A nanobody against a Bro-N domain-containing protein

A surface that mixes greasy and charged groups poses a problem of compensation: a partner must cover the nonpolar parts while replacing the water it strips from the polar ones. The site considered here, on a Bro-N domain-containing protein from Campylobacterales, is such a surface, with tyrosines and leucines lying among acidic and basic side chains. The binder is a nanobody of 116 residues. Every structure and binding outcome below comes from prediction, and none from measurement.

Target sequence: MEEITLFDVNAQENVFELSSYQNGSKYWLASELAKMLEYENYKTFSKNIGKAISVCASLSIDVSDHFRPLTNSSGDYKLDRFACFLIVMNSDIKKPNVAKAQVYFAALADTIAEIRAEQIERIEIRQEVSEKINSLNSVAKNHGVDNYANFSNAGYMGMYNMGLDQLKEIKGVEKKATLFDYMGKRELAANLFRLSETEANVQNNHIFGQKNLENTAKEVGRRVRNIMIENDGIKPELLARQKHIKDVKKEIKSIEKDYKKRDKISKN

Starting nanobody: EVKLVESGGGLVQPGGSLRLSCAASGSISSFLIVGWYRQTPGKQRDLVADITRRGFTKYGDSVKGRFTISRDNTKNTVYLQMNSLKPEDTAVYYCYGIDFDDDKYWGQGTQVTVSS

This is the structural model for those sequences.
Amino acid sequence: MEEITLFDVNAQENVFELSSYQNGSKYWLASELAKMLEYENYKTFSKNIGKAISVCASLSIDVSDHFRPLTNSSGDYKLDRFACFLIVMNSDIKKPNVAKAQVYFAALADTIAEIRAEQIERIEIRQEVSEKINSLNSVAKNHGVDNYANFSNAGYMGMYNMGLDQLKEIKGVEKKATLFDYMGKRELAANLFRLSETEANVQNNHIFGQKNLENTAKEVGRRVRNIMIENDGIKPELLARQKHIKDVKKEIKSIEKDYKKRDKISKN
Amino acid sequence: EVKLVESGGGLVQPGGSLRLSCAASGSISSFLIVGWYRQTPGKQRDLVADITRRGFTKYGDSVKGRFTISRDNTKNTVYLQMNSLKPEDTAVYYCYGIDFDDDKYWGQGTQVTVSS
């Protein structure tokens, strides 16, 4: 009866791991997780989902990246591994399968330690930001920019209500460092959007001249700021700085080797 | 284009049974979730039951214990066995599916009427 393990800390492949779906990203259905954890009443289980979502909000973690509601009215979700972890930690430990799952995820977290799926996404968005900065600078050159630093700073004034040097000071980042390398996924995505919208505005409205370019960058930044504050009430300048992208890349290389070794063992 | 077609609705007396069928024109295995909603006039569609690709089921509170959902991938069909029917089960029953790309599909609906 218990020989088929749902959550085995000593096996890389167990029923939980094999029950994932893959479509662009790996996920589990909340309704299936509920059954694995011995919840017969999904409505009761959904309270644990609510607690996990509240934990994300308290930690300034973007809920929408981990808990994706299905497009039906059933209250089901596509959950990533982190979402499953948070739900399990907020579930009734008196249920034997919850207790087993809590042990499993605790052991797994120790093994995978510091790396979350969001760190990989940070790397990808960071690359897109670099490409967009180059594209925007080229457009700005063709539209009469003569001070790229002032043009860039206007965008920060709009989005953060302060210039880049002051923003680095608040974030605890050295003046010579590149601030984007310390931004989380959501902050990077917001800046990517700001840069993209500034470029489109400059091109489509035929904005020419240094002062006009600065005003455009500031106005676009201001609109992005307003959206972020309306969305969750957090000012962009108060978003916590993250580990430097280069350190994340080094950690992923180390974990990549560990996963390659683990996958080789699991296939034996 | 994938279509969902319901059948098996009709008039039944209280305490009776009906079995609804939902046939898919394509492969029902392409759906992440397939199930049934129902709607009475002037109200929102309510979940009756759904079943995941791996066979895990979920039921609305008012039908749990009386209704059973199942799927047969070889026949491309989802079934809803409705037992111990009550007048308040009277509604239009819609088959629905959600594929792996989160696209939602609805059938045309079939009327179930429970009255003496």

Residues are numbered sequentially along each chain, not by an antibody convention. At the outset, the nanobody's CDR1 and CDR2 lie against the target's Y21, L29 and E32, while CDR3 reaches the target's N23, T71, N72 and K78. All substitutions are in the nanobody. Each candidate is built from and compared with the reference, the best design so far, which is initially the starting sequence.

The first candidate combines L32->F in CDR1 with K58->D in CDR2, and it is far less likely to bind, by the model. In the reference, L32 rests against the target's Y21 and L29, while K58 touches the target's Y42, hydrogen-bonds to S74 and forms a salt bridge with D76. The candidate has no reliable placement on the target. Phenylalanine may crowd the leucine's space, and aspartate would face a like charge, but either substitution could be responsible.

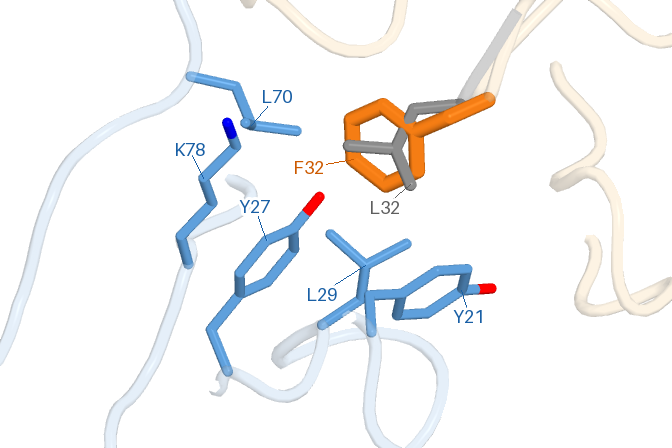
L32->F, overlaid on the reference pose near the target's Y21, Y27 and L29, with the old side chain gray, the new one orange and target residues blue. Dashes in these pictures mark polar contacts in a single prediction; the text counts only contacts that most of the models share.

L32->E, made alone, underperforms badly in silico. The nonpolar contact with the target's Y21 and L29 gives way to an uncertain binding mode. A carboxylate is costly to remove from water, and these neighbors probably offer little in return.

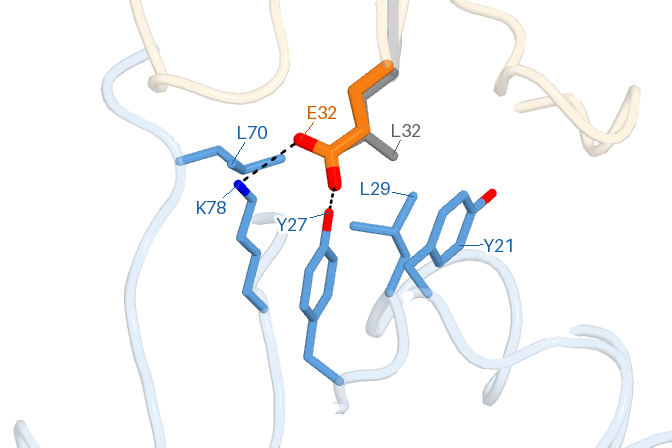
L32->E beside the target's Y21, Y27, L29, L70 and K78.

With L32->K, the nanobody is much less likely to bind, by the model. Again no dependable complex emerges. Since both signs of charge fare poorly, the likely requirement is a nonpolar side chain against the target's Y21 and L29. The starting design remains the reference.

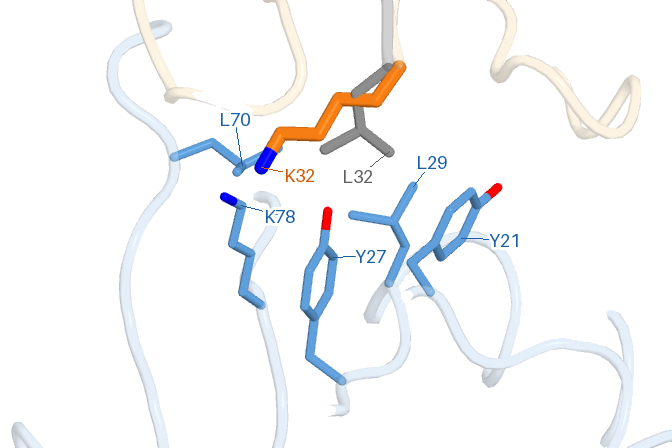
L32->K, overlaid on the reference pose near the target's Y21, Y27 and L29.

In CDR3, K104->D outperforms the reference in silico. The lysine lies along the target's T71 and N72, whereas the shorter aspartate only grazes T71. Elsewhere, the nanobody's K58 loses its salt bridge to the target's D76. These losses do not explain the gain, although added negative charge might suit a region bearing the target's R68 and K78. This candidate becomes the reference.

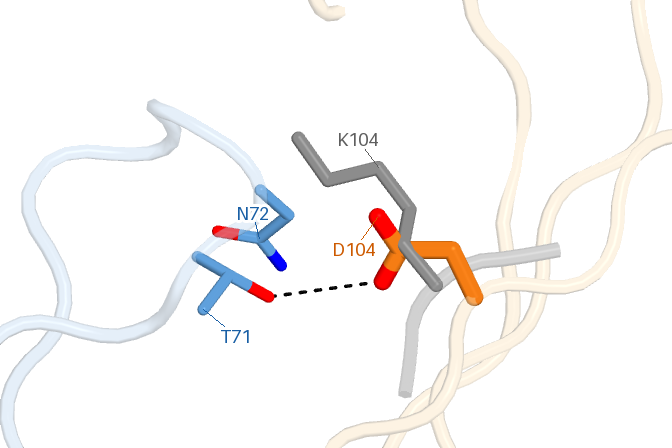
K104->D beside the target's T71 and N72.

The pair R54->N in CDR2 and I98->L in CDR3 makes the nanobody more likely to bind, by the model. R54 hydrogen-bonds to the target's backbone from L18 to S20 and to Y21, and pairs with the charge of E32. Asparagine has less reach, but its compact amide can both donate and accept hydrogen bonds, and N54 bonds to the target's S19 backbone, Y21 and E32. Meanwhile, I98 only brushes the target's T71 and N72, whereas L98 settles against L70, a natural nonpolar partner. The nanobody's K58 leaves the target's Y42. The credit cannot be divided between the substitutions, and both are carried forward.

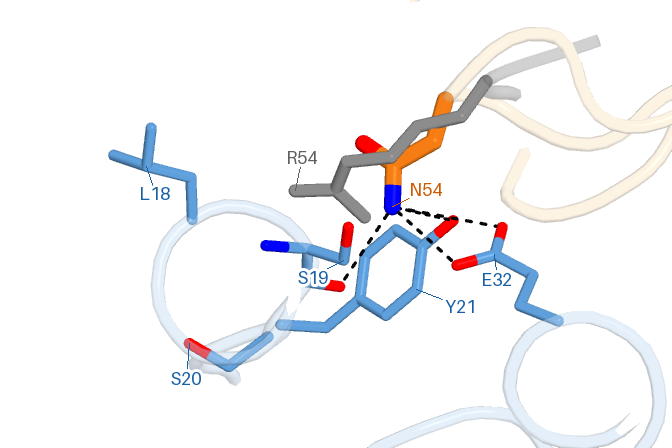
R54->N among the target's L18, S19, S20, Y21 and E32.

A candidate carrying N54->R and L98->E falls far below the reference in silico. Arginine recovers its backbone bonds and its salt bridge to the target's E32. Glutamate hydrogen-bonds to the target's T71 backbone but gives up the leucine's contact with L70. New contacts appear at the nanobody's Y37, D50 and K58, while its R53 leaves the target's Y21. Added polar contacts evidently need not improve a design, perhaps because the groups making them must first shed water.

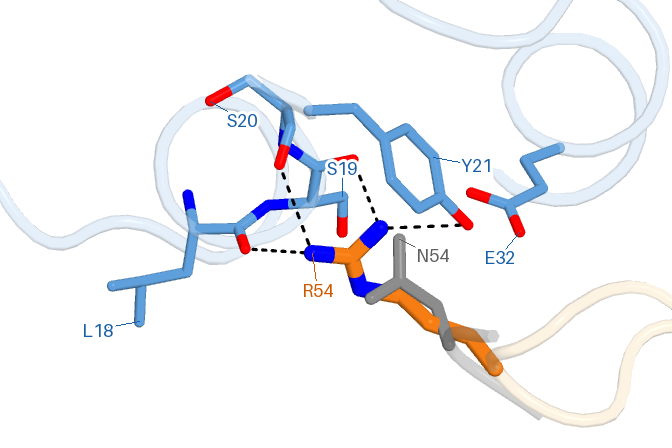
N54->R among the target's L18, S19, S20, Y21 and E32.

F56->D in CDR2 leaves the nanobody far less likely to bind, by the model. The phenyl ring lies against the target's helical E32 and K35, whose side chains offer nonpolar stems beneath their charged tips. With aspartate, the model finds no convincing arrangement. The substitution probably both removes that cover and brings a repelling charge near the target's E32.

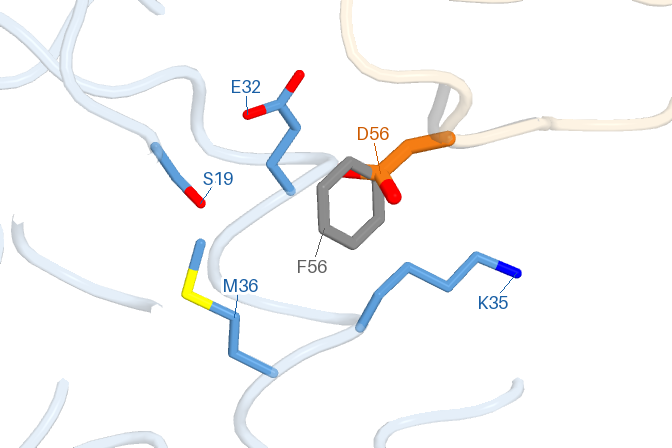
F56->D, overlaid on the reference pose near the target's E32, K35 and M36.

Together, D102->T and D104->T in CDR3 underperform by a wide margin in silico. In the current reference, D102 forms salt bridges with the target's R68 and K78, and D104 now hydrogen-bonds to T71. The candidate cannot be placed with confidence. Threonine can hydrogen-bond but carries no charge, so lost electrostatic attraction is a plausible cause, though the two positions are not separated here.

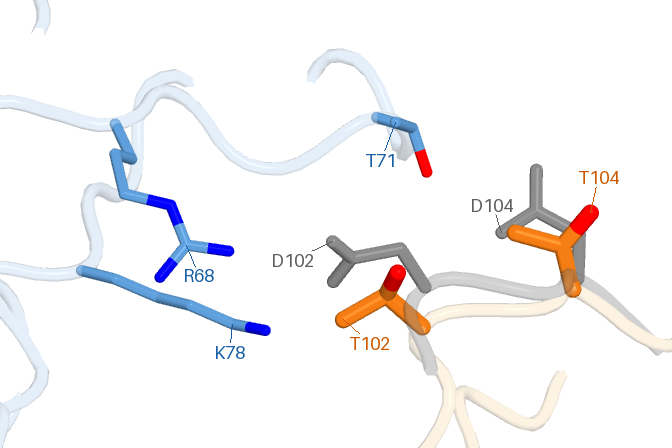
D102->T and D104->T, overlaid on the reference pose near the target's R68, T71 and K78.

When N54->D accompanies K58->H, the design is much less likely to bind, by the model. N54 bonds to the target's S19, Y21 and E32, while K58 by now makes only glancing contact with S74 and D76. No well-defined complex remains. Aspartate has nearly the shape of asparagine but lacks its side-chain donor and would repel the target's E32. That makes it the likelier cause, without clearing the histidine.

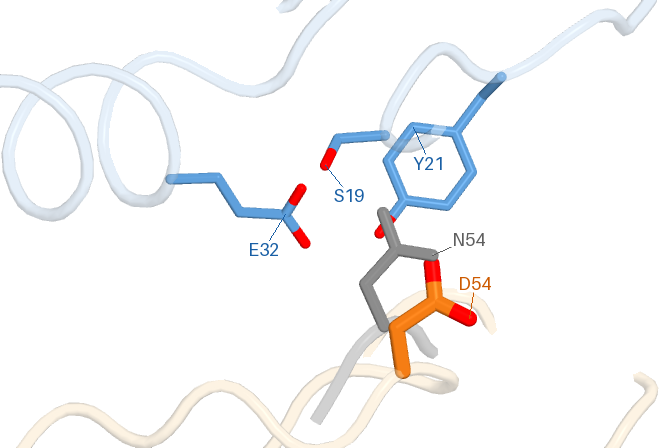
N54->D, overlaid on the reference pose near the target's S19, Y21 and E32.

S29->D with V34->I, both in CDR1, outperforms the reference in silico. Neither position touches the target consistently, before or after, so the contacts offer no explanation. An effect on loop shape or overall charge is conceivable. Both substitutions enter the reference.

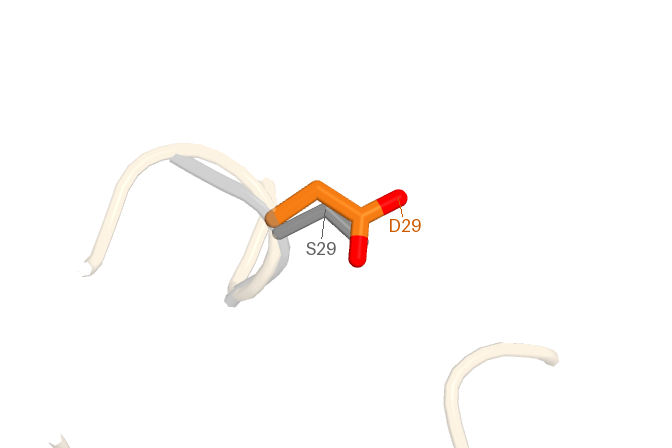
S29->D, with no target residue close enough to be drawn.

Combining N54->R with D101->S in CDR3 gives a candidate far less likely to bind, by the model. Position 101 only skims the target's N23 with either side chain. Arginine reaches the target's backbone from L18 to S20, but does not replace asparagine's hydrogen bond to E32. The nanobody's Y37 and K58 gain contacts, while its D102 ceases to rest against the target's T71. The longer side chain may shift the fit, though the lost charge at 101 could also matter.

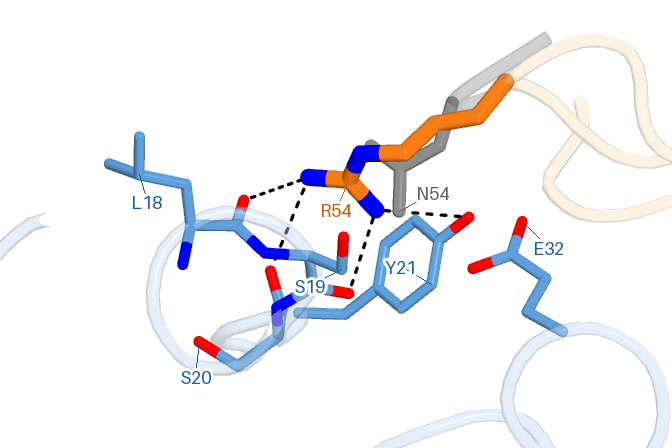
N54->R beside the target's backbone from L18 to S20, with Y21 and E32.

The candidate with S30->R in CDR1 and R53->A in CDR2 performs about as well as the reference in silico. Position 30 has no lasting target contact in either form. R53 leans on the target's Y21, and alanine hardly reaches it. That contact therefore seems dispensable, unless the new arginine compensates indirectly. The reference is unchanged.

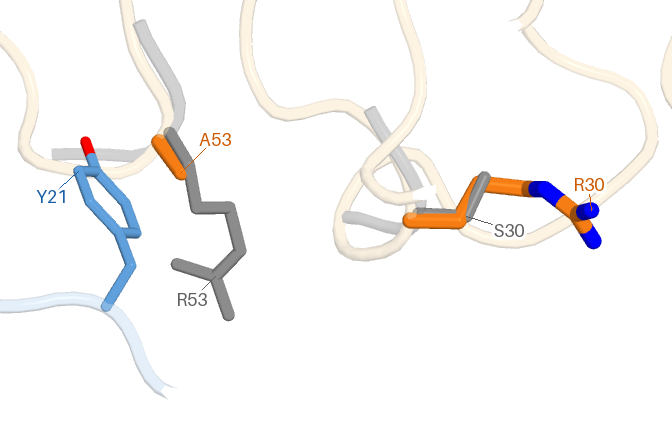
R53->A and S30->R, shown with the target's Y21.

I34->V paired with N54->R underperforms markedly in silico. Position 34 still makes no steady contact. Arginine again extends along the target's backbone without bonding to E32, and the same shifts recur at the nanobody's Y37, K58 and D102. Every return to arginine has fared poorly, which suggests a preference for asparagine, although each came with another substitution.

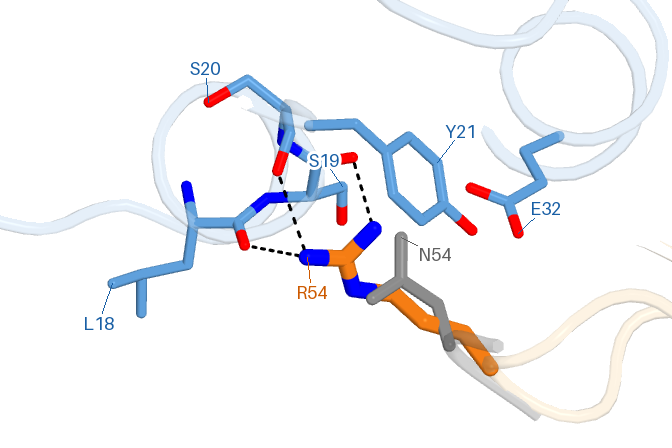
N54->R near the target's L18, S19, S20, Y21 and E32.

With D102->Y alone, the nanobody is far less likely to bind, by the model. D102 lies against the target's T71, hydrogen-bonds to it through its own backbone, and forms a salt bridge with K78. Tyrosine yields no trustworthy complex. Its bulk may interfere, but the feature it shares with the earlier threonine is loss of the negative charge.

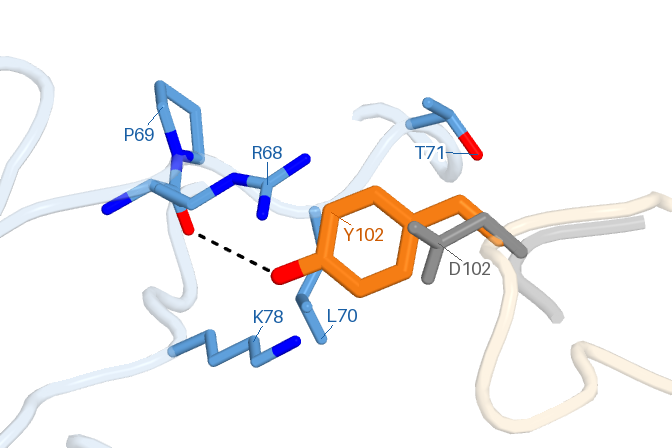
D102->Y, overlaid on the reference pose near the target's R68, L70, T71 and K78.

The best design overall carries S29->D, V34->I, R54->N, I98->L and K104->D. It far outperforms the starting nanobody in silico, although its predicted interface is only moderately confident.

Final nanobody: EVKLVESGGGLVQPGGSLRLSCAASGSIDSFLIIGWYRQTPGKQRDLVADITRNGFTKYGDSVKGRFTISRDNTKNTVYLQMNSLKPEDTAVYYCYGLDFDDDDYWGQGTQVTVSS

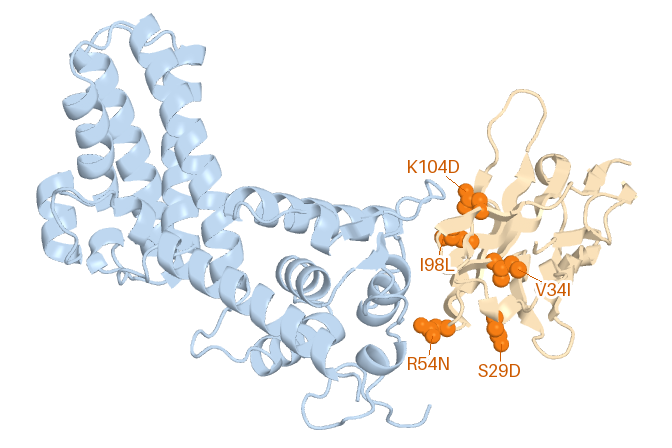
The whole final complex, with the target pale blue, the nanobody pale orange and side chains that differ from the start as orange spheres.

For this target, the predictions favor nonpolar cover bordered by well-matched polar groups. The clearest preferences are the nanobody's leucine at 32 against the target's Y21 and L29, phenylalanine at 56 over the target's E32 and K35, and aspartate at 102 facing the target's K78. Aspartate also does better than lysine at 104. On evidence from paired substitutions, the predictions favor a neutral amide at 54, beside the target's S19, Y21 and E32, and leucine at 98 against the target's L70. The nanobody's T52 and F100 also sit in the interface but remain untested. The predictions disfavor either charge at 32, an acid at 56 and loss of the acid at 102, and, more tentatively, a charged side chain at 54 or an acid at 98.